# Notebook: a nanobody against the bacterial protein YjcQ

The target was YjcQ, a bacterial protein, possibly shown here as one domain.

Target sequence: MTNKEFILDSLIDDDEAFTQILEYFKLAAEIKISPLELKKMLNEMVEEGYLFINYAWKTERDEYPYSLTEKGRIAWNNIQNKNSNRNN

Starting nanobody (VHH) sequence: QVQLQESGGGLVQAGGSLRLSCAGSGRSLSDLDLAWFRQAPGKEREFVSSIRSDGGGKVYRDSVKGRFTIARDNAANAVYLQMNSLKPEDTAVYYCAAADEVTKQEYWGQGTQVTVSS

The two are predicted to dock like this:
């Protein structure tokens, strides 16, 4: 699972702020990212149209959450098909 | 200009459940971002959960994730907070809020008391 794929997976159920996503990476034993690389990837994914930032309210972490766009949800579905190609 | 009216608060034992409701009047909630906040005595109001106007993204504070669920019902012009596995630290006045992302205007309800006894 790539870092981009992990980011999509962390956002599919709920929107998450930067530090929440970073903590999910820290909890994952197989995959690591620096804070600078995570911020860079999130910015790239916003530019590419996979994510957007919801500016209505900050979370309790004093950060605005990221959300998946429709393009992001489609990309997540493609990951599920690849990972579970024996599940019909 | 929208008016928000919370209901469903009350006294419940730890481990129990409550469902809060927030009804909007004067304007449809369907194009507003909706949220729940809470305030315990002597503490600042804190974010609990939000749901986007497009129905996609939900956000939860860490301490309620997995226990609370926010849901909107645009046909009923309402937002709900299902609270399961309640703990005494969830005791607070719960406020419904709405935000207009275009005008940046916020609207707030009057609050409903939730008390969780041990």
């Amino acid at each position: 699972m790539t870092n981009k794929e992990f980011i999509l997976d962390s956002l599919i159920d709920d929107d998450e702020a930067f530090t929440q996503i970073l903590e999910y990476f820290k909890l994952a034993a197989e995959i690591k990212i620096s804070p600078l690389e995570l911020k860079k990837m999130l910015n790239e994914m916003v530019e590419e149209g996979y994510l957007f930032i919801n500016y209505a309210w900050k979370t309790e972490r004093d950060e605005y959450p990221y959300s998946l766009t429709e393009k992001g949800r489609i990309a997540w579905n493609n990951i599920q098909n690849k990972n579970s190609n024996r599940n019909n | 200009q929208v008016q928000l009216q919370e209901s469903g608060g009350g006294l419940v034992q730890a481990g129990g459940s409550l469902r809060l409701s927030c009804a909007g009047s004067g304007r449809s909630l369907s194009d507003l971002d909706l949220a729940w906040f809470r305030q315990a005595p002597g503490k600042e109001r804190e974010f609990v959960s939000s749901i986007r106007s497009d129905g996609g993204g939900k956000v939860y504070r860490d301490s309620v994730k997995g226990r609370f669920t926010i849901a909107r019902d645009n046909a009923a012009n309402a937002v709900y907070l299902q609270m399961n596995s309640l703990k005494p630290e969830d005791t607070a006045v719960y406020y419904c809020a709405a935000a207009d992302e275009v005008t940046k205007q916020e609207y707030w309800g009057q609050g409903t008391q939730v008390t969780v006894s041990s």

Structures and binding effects alike were computed in this work; none was measured. Residues were numbered sequentially along each chain, not by an antibody scheme.

The site on the target combined an acidic loop (D13, D14, D15, E16) at the end of a helix carrying L11 and I12, strand residues F52, S67 and L68, and a loop running from N54 to R61 with W57 in it. In the starting model, the binder's D33, A35, F37, S50 and A99 all packed against the target's W57, and E106 hydrogen-bonded to it. The binder's R52 reached F52, N54 and S67, K58 paired backbone to backbone with D15, and K65 formed a salt bridge with E16.

## Mutant 1: L34A, G57R

Two substitutions were made in the starting design. L34, in CDR1, only grazed the target's W57; G57, in CDR2, made slight contact with the target's D15.

L34A with G57R was predicted to strengthen binding to the target, a plain gain, and this mutant became the current lead. A34 still only grazed W57. The R57 side chain formed a salt bridge with D15 and hydrogen bonds to S67 and to the backbone of L11 and I12. Binder V59 also gained contact with D15, while K65 lost a hydrogen bond to Y24. A positive charge facing an acidic loop probably helped, though the pair was not separated.

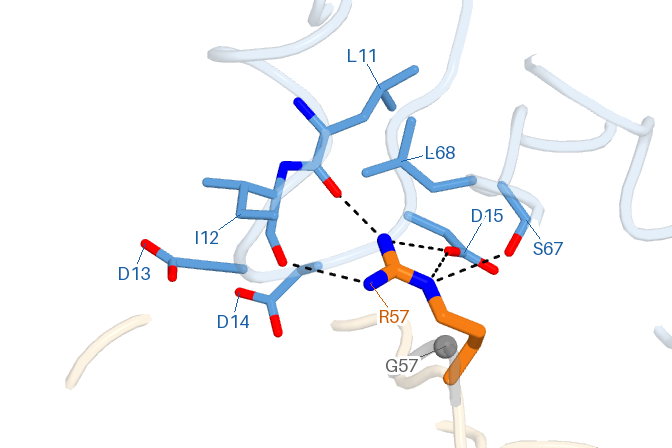
Close-up of G57R, with the old side chain gray, the new one orange and the target's residues, including L11, I12, D15 and S67, blue. The close-ups each come from a single predicted structure, whose polar contacts are dashed; the discussion ignores those that don't recur across predictions.

## Mutant 2: R52V, K58H

Both substitutions fell in CDR2. In the current lead, R52 packed on the target's F52 and N54 and hydrogen-bonded to N54; K58 paired backbone to backbone with D15.

One would expect the R52V, K58H variant, compared with the current lead, to bind the target much more weakly. The lead stood. The model gave no reliable placement, so new contacts could not be read. Valine cannot replace arginine's charge or hydrogen bonding, which may be part of the reason.

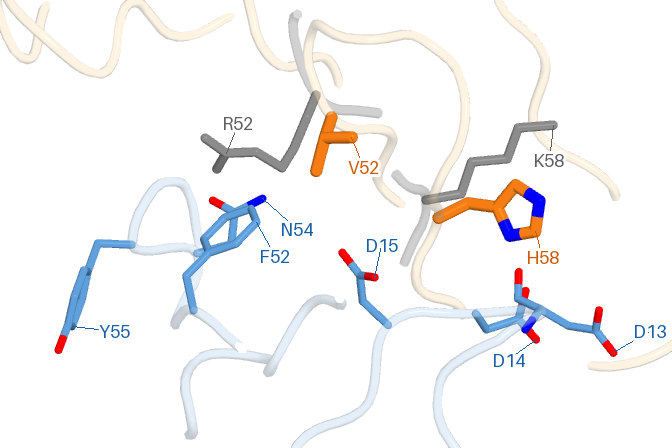
Close-up of R52V and K58H beside the target's D14, D15, F52 and N54.

## Mutant 3: D33L, A98T

D33, in CDR1, packed on the target's A56 and W57. A98, in CDR3, lightly touched W57.

With D33L and A98T applied to the binder, binding was predicted to go down, and by a large margin, so the lead was kept. Neither new residue could be placed with confidence. Leucine lacks aspartate's charge and polarity, and threonine is bulkier than alanine; a poorer fit around W57 is a plausible but unproven cause.

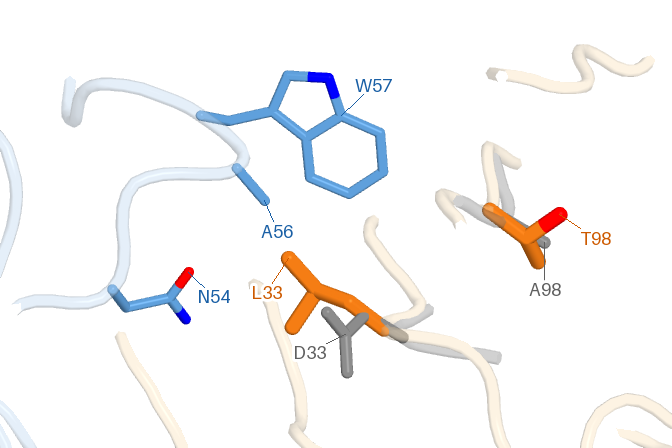
Close-up of D33L and A98T beside the target's N54, A56 and W57.

## Mutant 4: S50W, A99M

S50, in CDR2, and A99, in CDR3, both packed on the target's W57.

When S50W and A99M were modeled together, the complex with the target was strongly destabilized. The lead did not change. No dependable contacts emerged for W50 or M99. Tryptophan is far larger than serine, so crowding near W57 was a likely contributor.

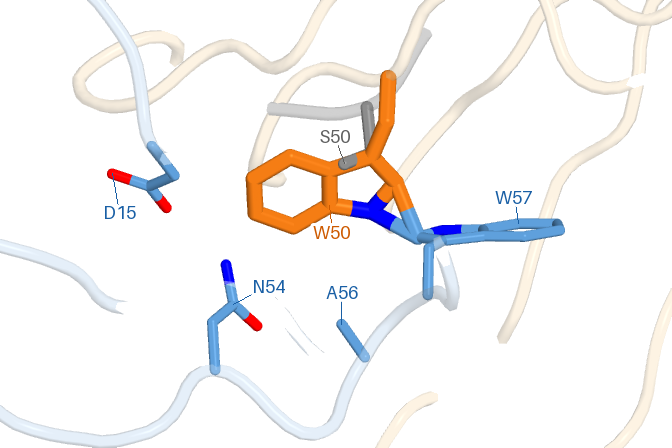
Close-up of S50W beside the target's D15, N54, A56 and W57.

## Mutant 5: D33N, A34L, A99F

Three substitutions were combined. D33 packed on the target's A56 and W57, A34 grazed W57, and A99 packed on W57. A34L restored the starting residue.

In simulations of the complex with the target, the D33N, A34L, A99F variant was predicted to bind more favorably than the current lead, a plain gain, and replaced it. N33 kept both of D33's contacts, and L34 still only grazed W57. F99 packed on A56 as well as W57. The larger aromatic side chain probably contributed, but the three changes were never tested apart.

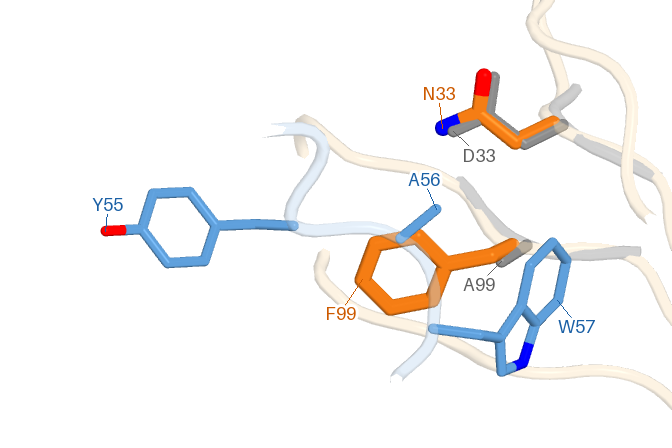
Close-up of D33N and A99F beside the target's Y55, A56 and W57.

## Mutant 6: L34I, R57I, K58Y

L34 grazed the target's W57. R57 held the salt bridge with D15 and the hydrogen bonds to S67 and to the backbone of L11 and I12. K58 kept its backbone pairing with D15.

L34I, R57I and K58Y together were predicted to weaken binding to the target severely, and the lead was retained. The new side chains had no trustworthy placement. Isoleucine carries no charge to pair with D15, a likely part of the loss.

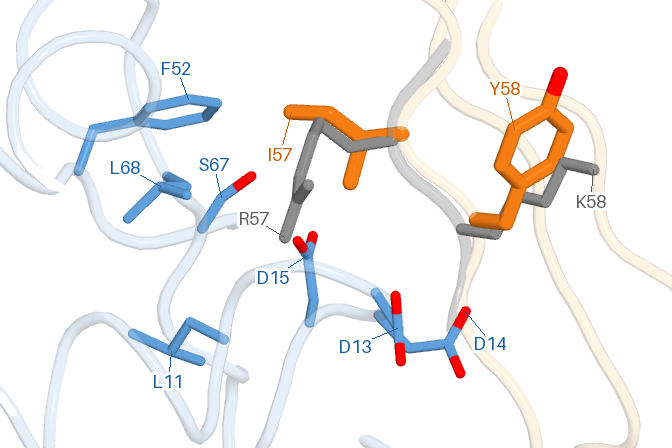
Close-up of R57I and K58Y, laid onto the earlier design's pose, beside the target's L11, D14, D15 and S67.

## Mutant 7: A35P, R57S, F99H

A35, in CDR1, packed on the target's W57. R57 formed its salt bridge with D15 and hydrogen-bonded to S67 and the backbone of L11 and I12, and F99 packed on A56 and W57.

One would expect the A35P, R57S, F99H variant, compared with the current lead, to bind the target far more weakly; the lead survived. The altered contacts could not be resolved. Serine is short and uncharged, so it could not keep the salt bridge, although the other two changes may also have hurt.

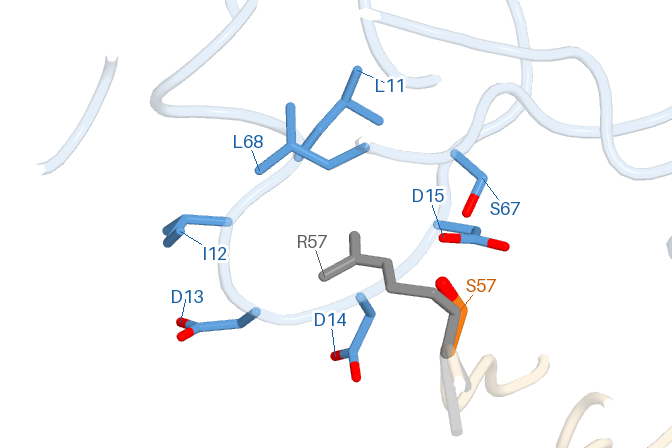
Close-up of R57S, laid onto the earlier design's pose, beside the target's L11, I12, D15 and S67.

## Mutant 8: L34Y, R52K

L34 grazed the target's W57, while R52 packed on F52 and N54 and hydrogen-bonded to N54.

With L34Y and R52K applied to the binder, binding was predicted to drop sharply, leaving the lead in place. No firm contacts were obtained. Lysine keeps arginine's positive charge, so lost charge does not explain the result; the bulkier tyrosine may have fitted poorly.

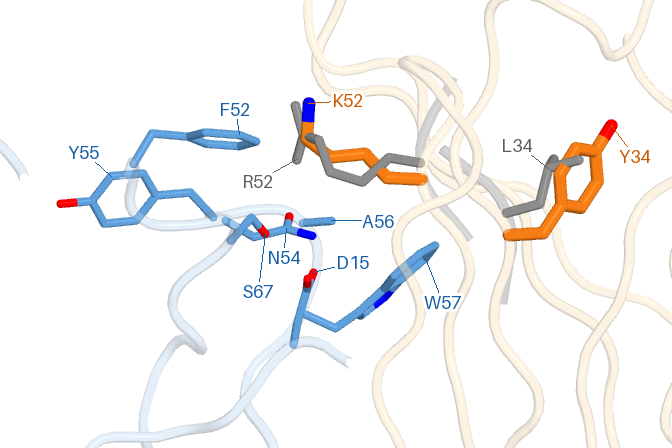
Close-up of R52K and L34Y beside the target's F52, N54, A56 and W57.

## Mutant 9: R57G, F99A

Both substitutions returned to starting residues. R57 held D15, S67 and the backbone of L11 and I12; F99 packed on the target's A56 and W57.

When R57G and F99A were modeled, the complex with the target was destabilized, plainly but not drastically. The lead remained. Here the contacts could be read: G57 only brushed D15, N54 and S67, and A99 kept W57 but lost A56. Losing the salt bridge and the aromatic ring together probably accounts for the decline, in unknown shares.

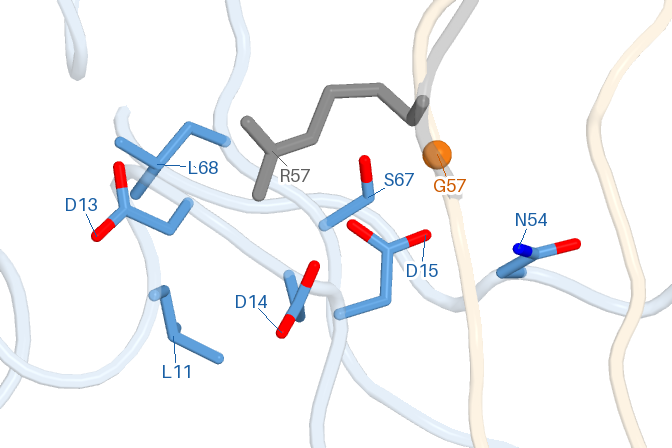
Close-up of R57G beside the target's L11, D15, N54 and S67.

## Mutant 10: L34W, R52V

L34 grazed the target's W57; R52 packed on F52 and N54 and hydrogen-bonded to N54.

In simulations of the complex with the target, the L34W, R52V variant was predicted to bind much less favorably than the current lead, which was kept. The model settled on no clear arrangement. Valine cannot supply the hydrogen bond to N54, and tryptophan is much larger than leucine; either could have mattered.

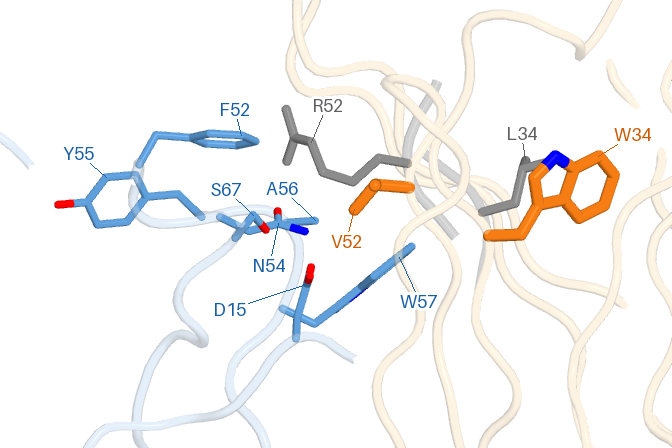
Close-up of R52V and L34W beside the target's F52, N54, A56 and W57.

## Mutant 11: R57L, V59E

R57 made its salt bridge with the target's D15, and V59, also in CDR2, packed on D15 and P65.

R57L with V59E was predicted to weaken binding to the target greatly, so the lead held. Neither new residue had a dependable position. The pair removed a positive charge and added a negative one near an acidic loop, so repulsion is a reasonable inference.

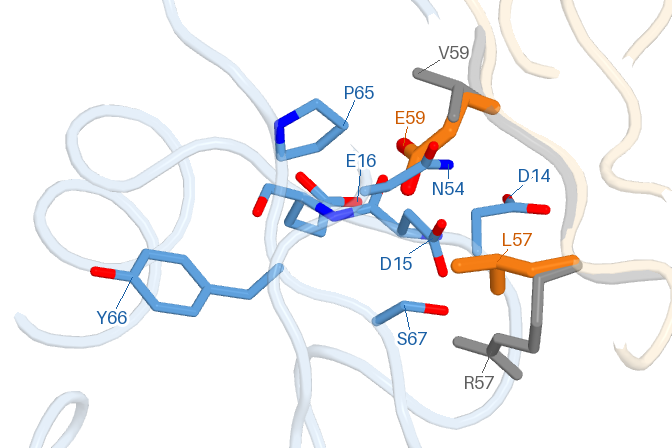
Close-up of R57L and V59E, laid onto the earlier design's pose, beside the target's D14, D15, E16 and P65.

## Mutant 12: L34Y, S50L, F99V

All three positions faced the target's W57: L34 grazed it, S50 packed on it, and F99 packed on it and A56.

One would expect the L34Y, S50L, F99V variant, compared with the current lead, to bind the target far more weakly. The lead was unchanged. No new contacts could be trusted. Valine is smaller than phenylalanine and not aromatic, while Y34 and L50 are bulkier than their predecessors; the shares cannot be separated.

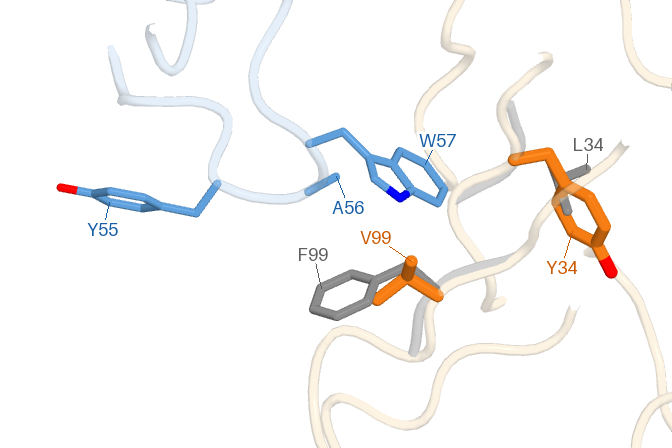
Close-up of F99V and L34Y, laid onto the earlier design's pose, beside the target's Y55, A56 and W57.

## Mutant 13: L34Y, V59I, F99I

L34 grazed the target's W57, V59 packed on D15 and P65, and F99 packed on A56 and W57.

With L34Y, V59I and F99I applied to the binder, binding was predicted to fall heavily, and the lead stayed. Again the new contacts were unresolved. V59I is a small change, whereas F99I removes an aromatic ring beside W57, a possible contributor.

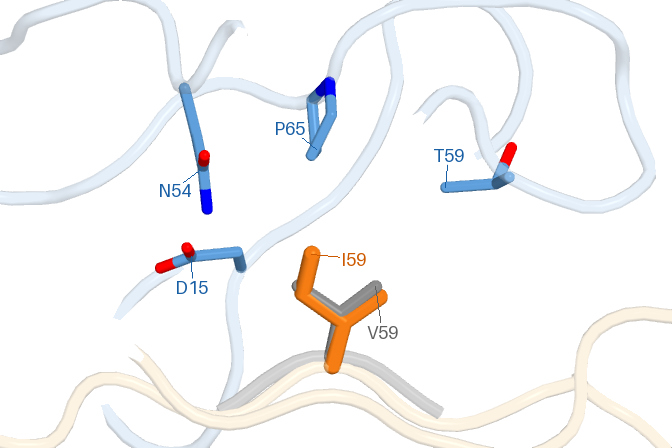
Close-up of V59I beside the target's D15, N54, T59 and P65.

## Mutant 14: A35P, R57S, A98V

A35 packed on the target's W57, and A98 touched it lightly. R57 held D15, S67 and the backbone of L11 and I12.

When A35P, R57S and A98V were modeled, the complex with the target was strongly destabilized. The lead was kept. Contacts could not be assigned. A35P and R57S had met the same fate alongside F99H, so the loss did not require a change at F99; the missing charge at position 57 remains a likely factor.

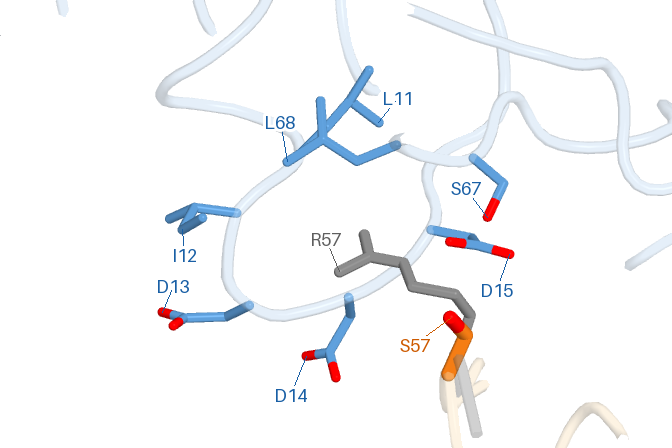
Close-up of R57S, laid onto the earlier design's pose, beside the target's L11, I12, D15 and S67.

## Mutant 15: R52Y, K58T, F99K

R52 packed on the target's F52 and N54 and hydrogen-bonded to N54. K58 paired backbone to backbone with D15, and F99 packed on A56 and W57.

In simulations of the complex with the target, the R52Y, K58T, F99K variant was predicted to bind far less favorably than the current lead, which stood. Y52 packed on N54 and A56, losing F52 and the hydrogen bond. T58 kept the backbone pairing and added a hydrogen bond to D14. K99 packed on W57 and hydrogen-bonded to the backbone of A56. Binder R57 also packed on D15, but V59 lost P65 and E106 lost its hydrogen bond to W57. These losses probably outweighed the new polar contacts.

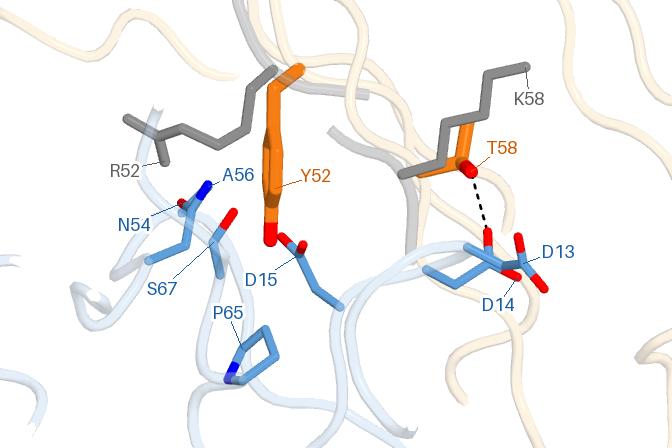
Close-up of R52Y and K58T beside the target's D14, D15, N54 and A56.

## Mutant 16: L34K, V59L, F99Y

L34 grazed the target's W57, V59 packed on D15 and P65, and F99 packed on A56 and W57.

L34K, V59L and F99Y together were predicted to weaken binding to the target by a large margin, so the lead was not replaced. Yet K34 still grazed W57, L59 kept its contacts and added T59, and Y99 kept both of F99's. Binder R57 also gained a hydrogen bond to the backbone of D14. The contacts do not explain the drop.

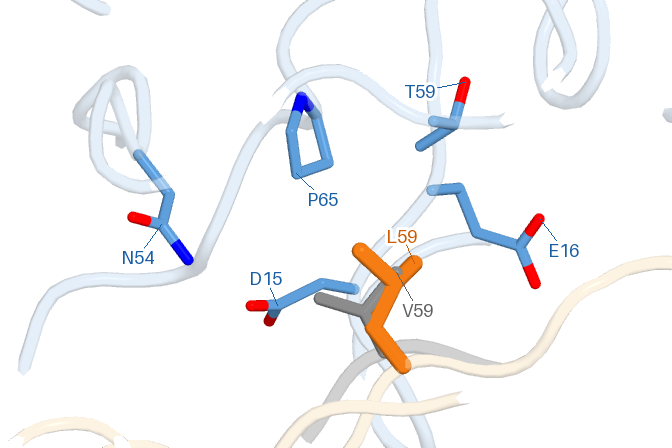
Close-up of V59L beside the target's D15, T59 and P65.

## The final lead

The overall best was the mutant 5 design, which differed from the start by D33N, G57R and A99F and was predicted to bind far more strongly than it.

Final sequence: QVQLQESGGGLVQAGGSLRLSCAGSGRSLSDLNLAWFRQAPGKEREFVSSIRSDGGRKVYRDSVKGRFTIARDNAANAVYLQMNSLKPEDTAVYYCAAFDEVTKQEYWGQGTQVTVSS

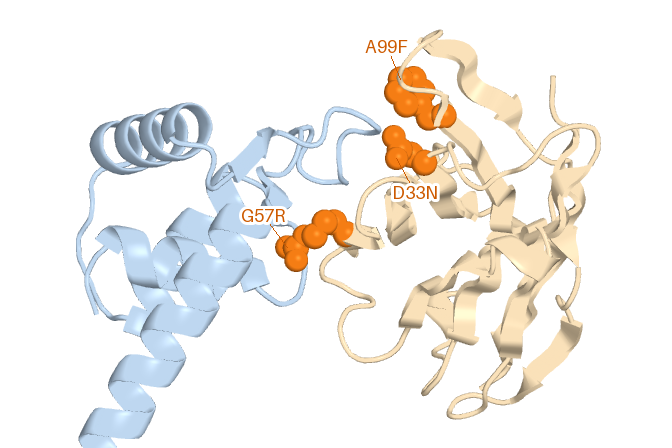
The whole final complex, with the target pale blue, the binder pale orange and the side chains that differ from the start shown as orange spheres.

## What this target wants from a binder

The predictions favored a positive charge facing the target's acidic loop and a close-fitting, partly aromatic surface around its W57.

At binder position 57, arginine was the best choice seen: it engaged D15, S67 and the backbone of L11 and I12. Glycine, serine, isoleucine and leucine all appeared in designs predicted to be weaker, though always with other changes. At position 52, arginine is worth keeping; valine, lysine and tyrosine all accompanied large predicted losses, so positive charge alone may not suffice.

Around W57, phenylalanine at position 99 was favored. Alanine there came with a plain predicted loss, and histidine, valine, isoleucine, lysine and even tyrosine with large ones, always in company. Small residues suited positions 35, 50 and 98. Position 33 accepted asparagine in the best design, whereas leucine appeared only in one predicted to be much weaker. Position 34 barely touched the target, but isoleucine, tyrosine, tryptophan and lysine there all coincided with large predicted losses, so leucine is the cautious choice.

Valine at position 59 and lysine at position 58 are also best left alone. The key contact at 58 ran through the backbone, so its side-chain requirement is unclear. Above all, the predictions advise against adding negative charge near the acidic loop or bulk around W57 without checking the fit. Since every substitution was tested in combination, these are leanings, not isolated effects.